# Engineering a nanobody against a Sulfolobus ParA family protein

The target was a ParA family protein from an unclassified Sulfolobus, possibly a single domain of it.

Target sequence: MRIAIYILSLKGGIGKTSLAIKMAHSLGRKNRVLLIDNDGMSNLSLRLGYHIESLVDGRYPLDSLVKIRRNTFLLRLRRNPFTQLNDINREKILKDLIGRKYWKYIIVDNWTGITEKDRIIRNIYENVDVNVGLFLTDQLSLDKTLEYLNNWSQLNAKYALLINNDIDSNYQKDIYLKS

Starting nanobody, numbered sequentially along the chain: QVQLVESGGGLVQPGGSLRLSCAASGSTDDIIAMGWYRQAPGKQRELVAHIFLSGVPYYADSVKGRFTISRDNAKNTVYLQMNSLKPEDTAVYYCNEPSVGGVRRGGRYGDYYGSWGQGTQVTVSS

Folding the sequences together gives this model.
């Protein structure tokens, strides 16, 4: 069973990229993980120290994938979050890569406010068994985040993660289960 | 480990053709792409072509339109059809299989992890 986990928020600076890295590290202890950088502005790849090509809008698609840990691989999709996956050949490469039984987990770090209409997200939906949404919010954004969460109709599971200002404890959260 | 065996090199006149083959064996389940690099005397090794398992090819500008890369996934074999050969194409041609995660940290091109063949000589001379 292959699982995709989407890290989502309406607010920047809330720890989305840090959660994606920590989750990939934890799951990567025993299983192969594909960590996807779908956020050109927060630039998961640059925080990790990788200056690699992007699959969607880079010149050399093979150079968009790098091993960052024993079982964890980083894929950079975009340099510009507005670039669409319109190239049929790049879409074939993406589908082949994410459709491999090689990955147990696919973790997607997304730009703020992305919707399930995104072509990358739709391609991942088609190629995994379970799709899980993790929606990060603070108290001020909670009502809007719950509305945003409800607009995601094709996830198998959705969780709202309430993040407080106590950064030293990383995350204190109330989980709101929705199926 | 993946082992790569190239064949098909040789001597040919300008304007001629050659077809290179690269057979992969061993731990082939993790192959995402295979390709060809070449190295002329006194020069750095340069990309010629890749092909992904999806069938999508990529070519260096210097060979586009003259060379065609293709694959037979059942045999784990990649072919490079080289047409309209020029003296500038004279080099040792190396088959390459980048392992999953091929690019080293820091994004340096040509520093792939993975397997290399021993090379096959192509000489284009009158």
């Amino acid at each position: 069973m292959r699982i995709a986990i989407y890290i989502l928020s309406l607010k920047g600076g809330i720890g989305k990229t840090s959660l994606a890295i920590k989750m990939a590290h934890s799951l990567g202890r025993k299983n192969r993980v594909l960590l996807i950088d779908n956020d050109g502005m927060s630039n998961l790849s640059l925080r990790l120290g990788y200056h690699i090509e992007s699959l969607v809008d880079g010149r050399y698609p093979l150079d968009s994938l790098v091993k960052i840990r024993r079982n964890t691989f980083l894929l950079r999709l975009r340099r510009n979050p507005f670039t669409q996956l319109n190239d049929i050949n790049r879409e074939k490469i993406l589908k082949d890569l994410i459709g491999r039984k090689y990955w147990k987990y696919i973790i997607v770090d997304n730009w703020t406010g992305i919707t399930e209409k995104d072509r990358i997200i739709r391609n991942i939906y088609e190629n995994v068994d379970v799709n899980v949404g993790l929606f990060l919010t603070d108290q001020l954004s909670l009502d809007k985040t719950l509305e945003y969460l409800n607009n995601w109709s094709q996830l198998n599971a959705k969780y709202a993660l309430l993040i407080n200002n106590d950064i030293d404890s990383n995350y204190q959260k109330d989980i709101y289960l929705k199926s | 480990q993946v082992q790569l065996v190239e064949s098909g090199g040789g001597l040919v006149q300008p304007g001629g053709s050659l077809r290179l083959s690269c057979a992969a064996s061993g731990s082939t389940d993790d192959i995402i792409a295979m390709g060809w690099y070449r190295q002329a005397p006194g020069k750095q090794r340069e990309l010629v072509a890749h092909i992904f398992l999806s069938g999508v090819p990529y070519y260096a500008d210097s060979v586009k339109g003259r060379f065609t890369i293709s694959r037979d996934n059942a045999k784990n074999t990649v072919y490079l059809q080289m047409n309209s050969l020029k003296p500038e194409d004279t080099a040792v041609y190396y088959c390459n299989e980048p392992s999953v995660g091929g690019v080293r940290r820091g994004g340096r091109y040509g520093d792939y992890y993975g397997s290399w063949g021993q090379g096959t000589q192509v000489t284009v001379s009158s």

All structures and binding effects described here were computed, not measured.

## 1. Ile32 to Val and Val56 to Arg

In silico, mutating binder Ile32 to Val and Val56 to Arg lowered affinity relative to the starting design, which remained the parent sequence. In CDR1, Ile32 had rested against target Leu62 and Arg100. In CDR2, Val56 had met target Asn89, Lys92 and Ile93, all in a helix. The variant had no reliable pose, but shortening one nonpolar side chain and placing a positive charge beside target Lys92 were both plausible costs.

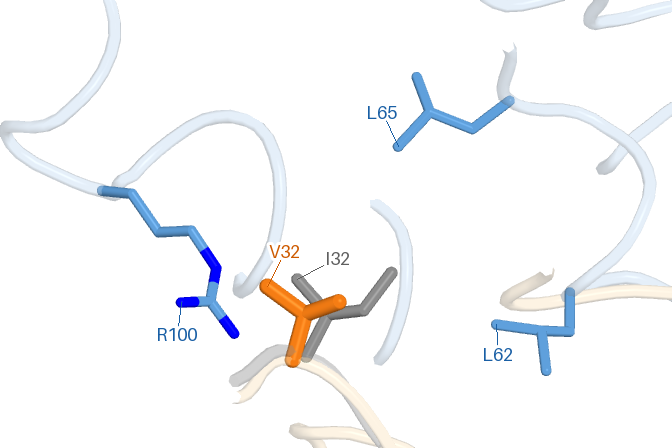
Ile32 to Val, laid onto the parent pose near target Leu62, Leu65 and Arg100, with the old side chain gray, the new one orange and target residues blue. Here and below, any dashes link polar atoms that lie close in one sampled model; the text counts only contacts that most of the models share.

## 2. Gly101 to Asp

Swapping Gly101 to Asp in CDR3 gave a stronger predicted binder. Glycine had only grazed target Leu65, Lys67 and Phe73, whereas the carboxylate formed a salt bridge with target Arg32 and a hydrogen bond with target Tyr102, which probably contributed to the gain. Binder Ser54 and Val103 also acquired hydrogen bonds, although some nonpolar contacts were lost. This variant became the parent sequence.

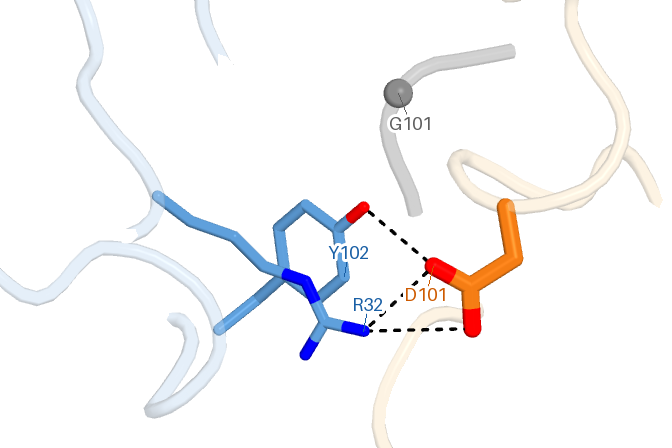
Gly101 to Asp beside target Arg32 and Tyr102, with the old binder laid onto the new pose.

## 3. Ser54 to Asp and Tyr109 to Ser

Ser54 to Asp with Tyr109 to Ser presumably made the binder far inferior to the parent sequence, and both mutations were dropped. Ser54 in CDR2 had touched target Lys92 and hydrogen-bonded to target Asp96. Tyr109 in CDR3 had lain against target Leu62 and Leu65. No dependable pose emerged, though an aspartate facing target Asp96 would be expected to repel it.

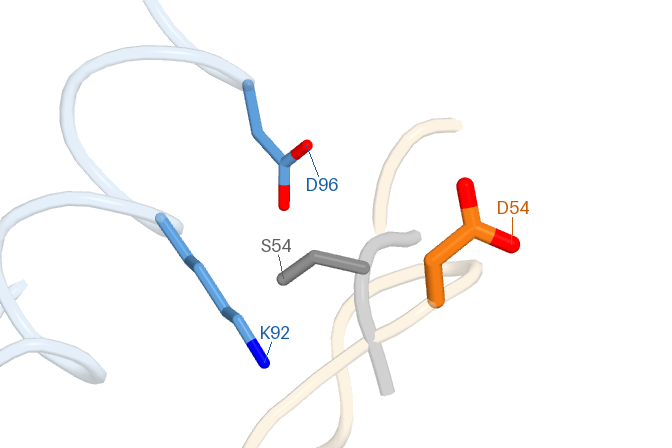
Ser54 to Asp, laid onto the parent pose near target Lys92 and Asp96.

## 4. Asp29 to Glu and Phe52 to Leu

The binder with Asp29 to Glu and Phe52 to Leu was a much weaker predicted hit and was discarded. Asp29 in CDR1 had made a backbone hydrogen bond to target Arg100, while Phe52 in CDR2 had covered target Leu62 and Ile93. The variant could not be placed with confidence. Leucine may have been too small for that hydrophobic patch, but its effect was not isolated.

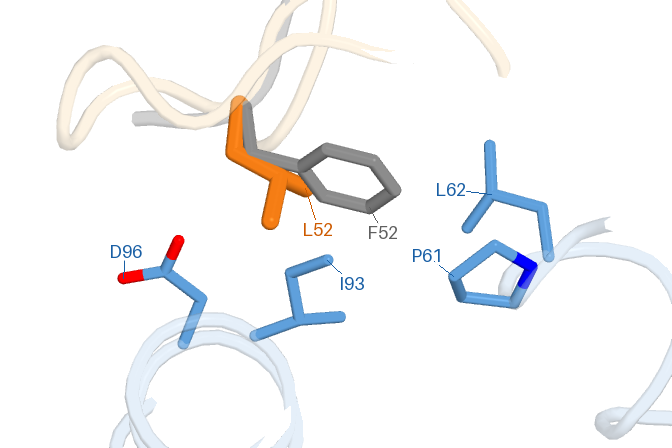
Phe52 to Leu, laid onto the parent pose near target Pro61, Leu62, Ile93 and Asp96.

## 5. Val56 to Pro and Arg108 to Tyr

The variant carrying Val56 to Pro and Arg108 to Tyr showed far poorer modelled binding and was not kept. Val56 had sat against the target helix, and Arg108 in CDR3 had formed a salt bridge with target Asp63. Tyrosine could not supply that charge, and proline may have distorted CDR2, although the pose was too uncertain to tell.

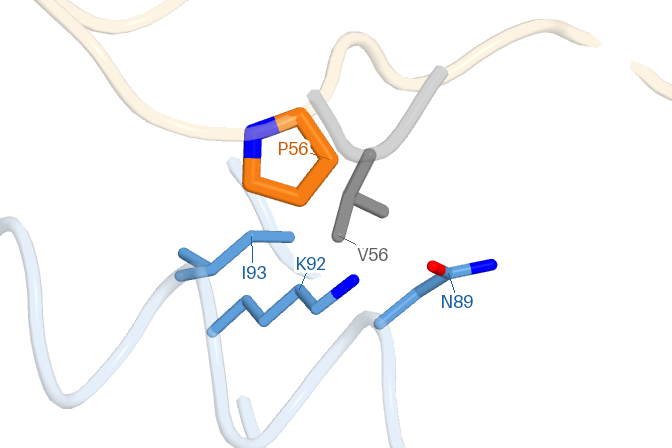
Val56 to Pro near target Asn89, Lys92 and Ile93.

## 6. Val56 to Thr and Asp101 to Ser

With Val56 to Thr and Asp101 to Ser, computed affinity declined sharply, so the parent sequence stood. Threonine resembles valine in shape but brings a hydroxyl to a position that had touched target Ile93. Serine removed the charge that had paired with target Arg32. No trustworthy pose was found, and either mutation could have been responsible.

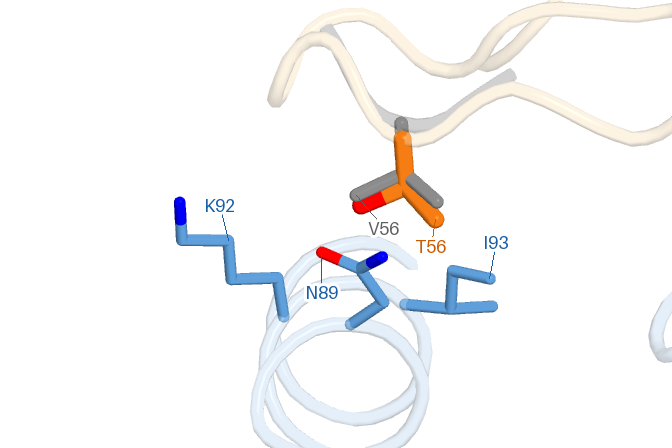
Val56 to Thr, laid onto the parent pose near target Asn89, Lys92 and Ile93.

## 7. Leu53 to Ala and Pro98 to Leu

Introducing Leu53 to Ala and Pro98 to Leu strengthened predicted binding. In CDR3, Leu98 settled against target Leu62, which proline had scarcely reached. In CDR2, Ala53 merely brushed target Arg100, where leucine had made fuller contact. Binder Phe52 and Val100 regained target Pro61 and Trp103, respectively, while the hydrogen bonds of binder Ser54 and Val103 disappeared. Better hydrophobic coverage may have outweighed those losses, and both mutations entered the parent sequence.

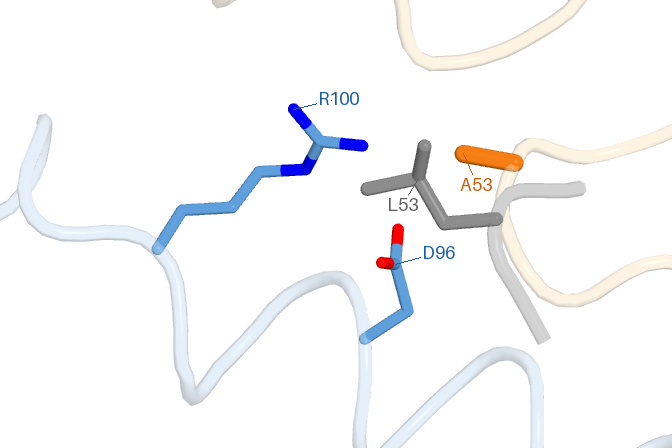
Leu53 to Ala near target Asp96 and Arg100.

## 8. Val56 to Ile and Arg108 to Ala

For target binding, Val56 to Ile with Arg108 to Ala presumably left the binder on par with the parent sequence, which was retained. Isoleucine met the same target residues as valine, Asn89, Lys92 and Ile93, consistent with a site suited to branched nonpolar side chains. Arg108 by now only skimmed target Asp63, so alanine had little to lose.

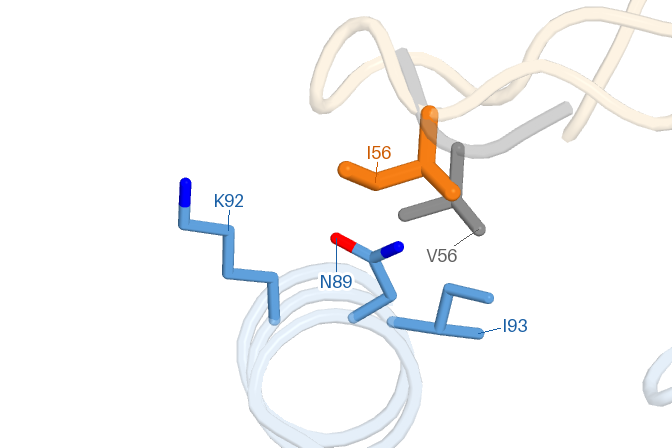
Val56 to Ile near target Asn89, Lys92 and Ile93.

## 9. Ala53 to Val and Tyr109 to Ser

The binder with Ala53 to Val and Tyr109 to Ser was a comparable predicted hit and was not adopted. Valine reached target Asp96 and Arg100 more fully than alanine, and serine replaced the tyrosine's packing against target Asp63 with a hydrogen bond. Tolerance of Ser109 here pointed toward binder Asp54 as the problem in variant 3, although the parent sequences differed.

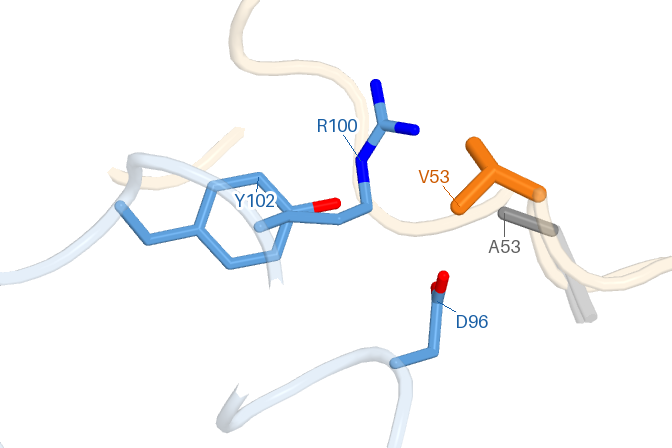
Ala53 to Val near target Asp96, Arg100 and Tyr102.

## 10. Arg108 to Gly

The Arg108 to Gly variant showed essentially unchanged modelled binding, and the parent sequence kept its arginine. Both residues made only glancing contact with target Asp63. This single mutation indicated that the side chain at binder position 108 contributed little in this background.

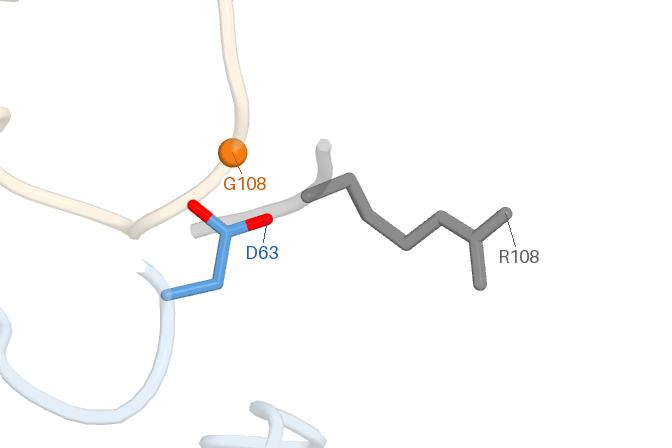
Arg108 to Gly near target Asp63.

## 11. Ser54 to Phe and Tyr58 to Met

In silico, Ser54 to Phe with Tyr58 to Met greatly reduced affinity, and the pair was rejected. Serine had touched target Lys92, and the phenyl ring extended this contact to target Ile93 and Asp96. Methionine in CDR2 kept target Pro61 but lost the tyrosine's contact with target Ile93 and its hydrogen bond to target Arg90. Binder Phe52 and Val56 also lost hydrophobic contacts, suggesting that the pair had unsettled the fit of CDR2.

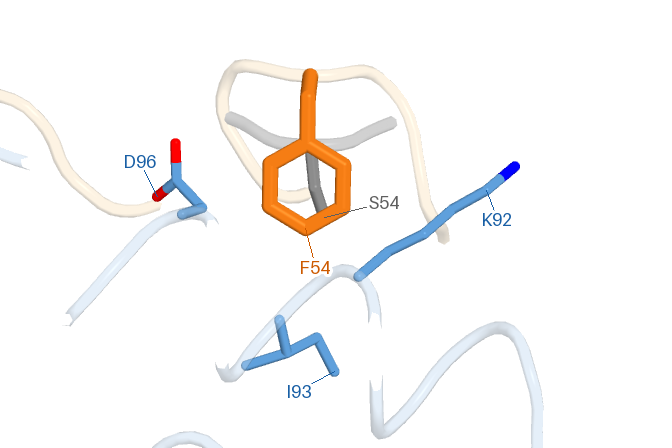
Ser54 to Phe near target Lys92, Ile93 and Asp96.

## 12. Val56 to His and Arg105 to Val

Swapping Val56 to His and Arg105 to Val left a much weaker predicted binder, which was set aside. Arg105 in CDR3 had only brushed target Val66 and Lys67, whereas Val56 had been seated against the target helix. The pose was unreliable, but a polar ring at position 56 seemed the likelier cause, since only isoleucine had been tolerated in place of that valine.

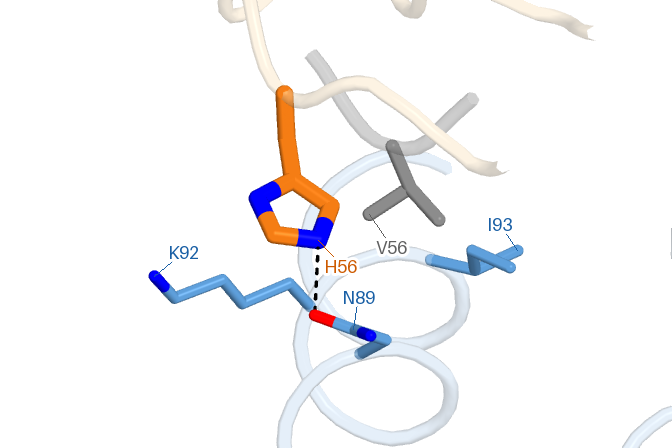
Val56 to His near target Asn89, Lys92 and Ile93.

## 13. Asp101 to Gly and Arg108 to Tyr

Asp101 to Gly with Arg108 to Tyr presumably matched the parent sequence in binding, and neither was carried forward. Glycine gave up the hydrogen bond to target Tyr102, and Tyr108 found no steady partner. Asp101 had already lost its salt bridge in this parent, and binder Ile32, His50 and Tyr112 gained contacts, which may explain why the reversion cost so little. Tolerance of Tyr108 also cast suspicion on binder Pro56 in variant 5.

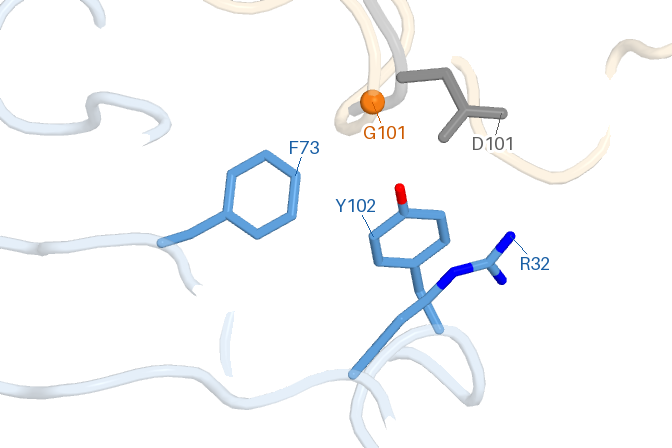
Asp101 to Gly near target Arg32, Phe73 and Tyr102.

## 14. Ile31 to Trp and Tyr109 to Arg

The binder with Ile31 to Trp and Tyr109 to Arg was predicted to be a comparable hit, leaving the parent sequence in place. The backbone hydrogen bond at position 31 in CDR1 moved from target Arg100 to Tyr102. Arg109 added a salt bridge with target Asp63 and contact with target Tyr60, but binder Asp101 lost hold of target Tyr102. The gains and losses apparently balanced.

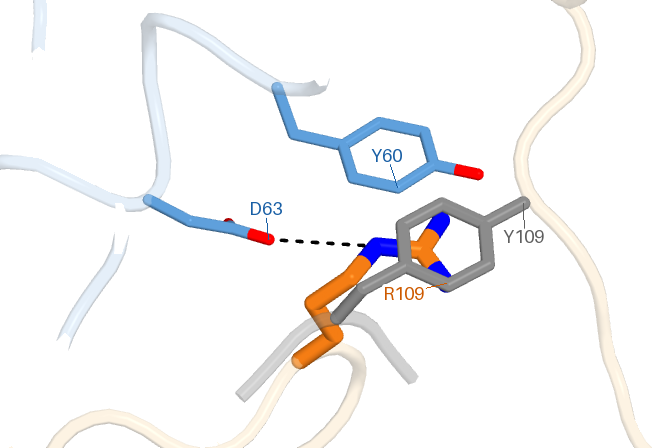
Tyr109 to Arg near target Tyr60 and Asp63.

## 15. Val100 to Ile and Arg104 to Gly

The variant with Val100 to Ile and Arg104 to Gly, both in CDR3, showed better modelled binding and became the parent sequence. Isoleucine met the same aromatic cluster as valine, target Phe73, Tyr102 and Trp103, and may have filled it more snugly. Arg104 had barely reached target Val66 and Lys67, whereas Gly104 formed a backbone-to-backbone hydrogen bond with that lysine. Added flexibility and removal of a like charge could have helped, but neither mutation was tested alone.

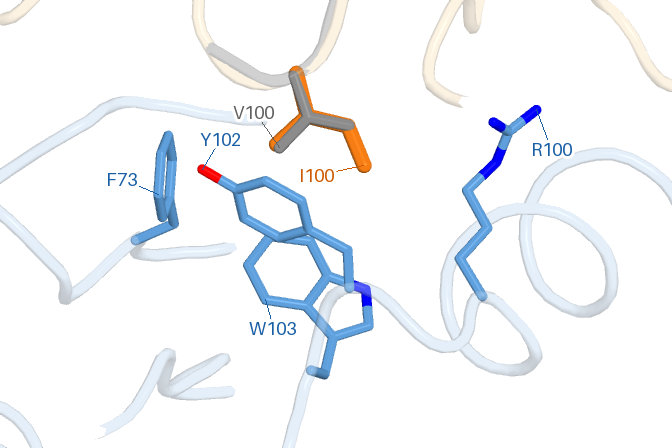
Val100 to Ile near target Phe73, Arg100, Tyr102 and Trp103.

## 16. Ala53 to Leu and Gly106 to Phe

With Ala53 to Leu and Gly106 to Phe, computed affinity declined, and the parent sequence was kept. Like the residues they replaced, Leu53 only grazed target Arg100, and Phe106 in CDR3 only grazed target Val66. Binder Ile32 lost contact with target Arg100 as binder Ile100 gained it. These small shifts did not clearly explain the decline.

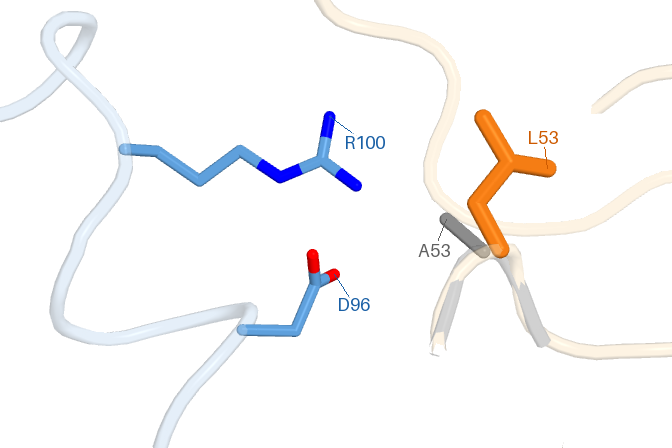
Ala53 to Leu near target Asp96 and Arg100.

## 17. Asp30 to Glu

Swapping Asp30 to Glu in CDR1 gave an equally good predicted binder and was not retained. The longer side chain kept contact with target Tyr102 and added a salt bridge to target Arg100. The cost of stripping water from both charges may have offset their attraction.

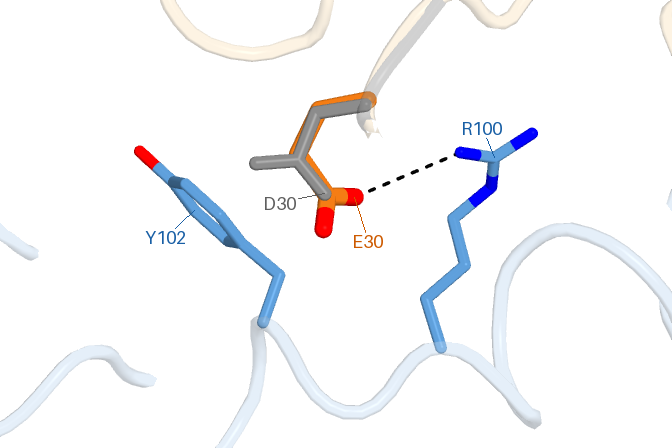
Asp30 to Glu near target Arg100 and Tyr102.

## The final design and what the predictions favor

Variant 15 was the best overall, combining Leu53 to Ala, Pro98 to Leu, Val100 to Ile, Gly101 to Asp and Arg104 to Gly. It was predicted to bind far better than the starting design, with a confidently modelled interface.

Final sequence: QVQLVESGGGLVQPGGSLRLSCAASGSTDDIIAMGWYRQAPGKQRELVAHIFASGVPYYADSVKGRFTISRDNAKNTVYLQMNSLKPEDTAVYYCNELSIDGVGRGGRYGDYYGSWGQGTQVTVSS

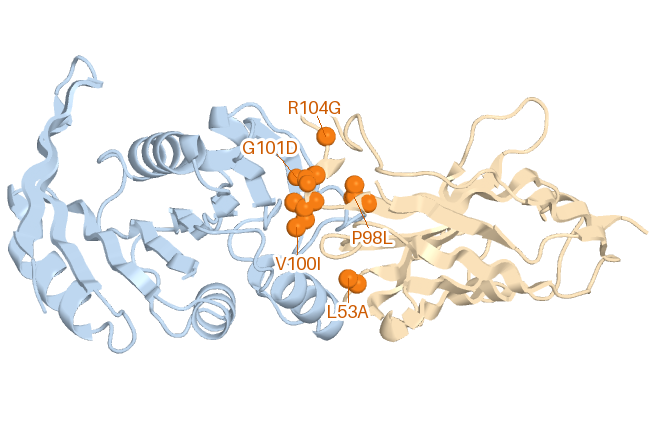
The final complex, with the target pale blue, the binder pale orange and side chains differing from the start shown as orange spheres.

The predictions favored a largely hydrophobic interface. Binder Phe52 and Leu98 covered target Leu62, and binder Ile100 sat against target Phe73, Tyr102 and Trp103. At the target helix, the models preferred valine or isoleucine at binder position 56, alongside a small, uncharged Ser54. Binder Tyr58 and a compact residue at 53 completed the favored CDR2.

Polar support came from binder Asp101 bonding to target Tyr102, although it proved dispensable in one later variant, and from backbone hydrogen bonds linking CDR1 to target Arg100 and binder Gly104 to target Lys67. Binder positions 108 and 109 were permissive in later parents, and added salt bridges at 30 or 109 brought no predicted gain.

The predictions argued against polar, charged or proline residues at binder position 56, acid or bulk at 54, and loss of the aromatic rings at 52 and 58. Each of these warnings rested on paired mutations and so remained an inference.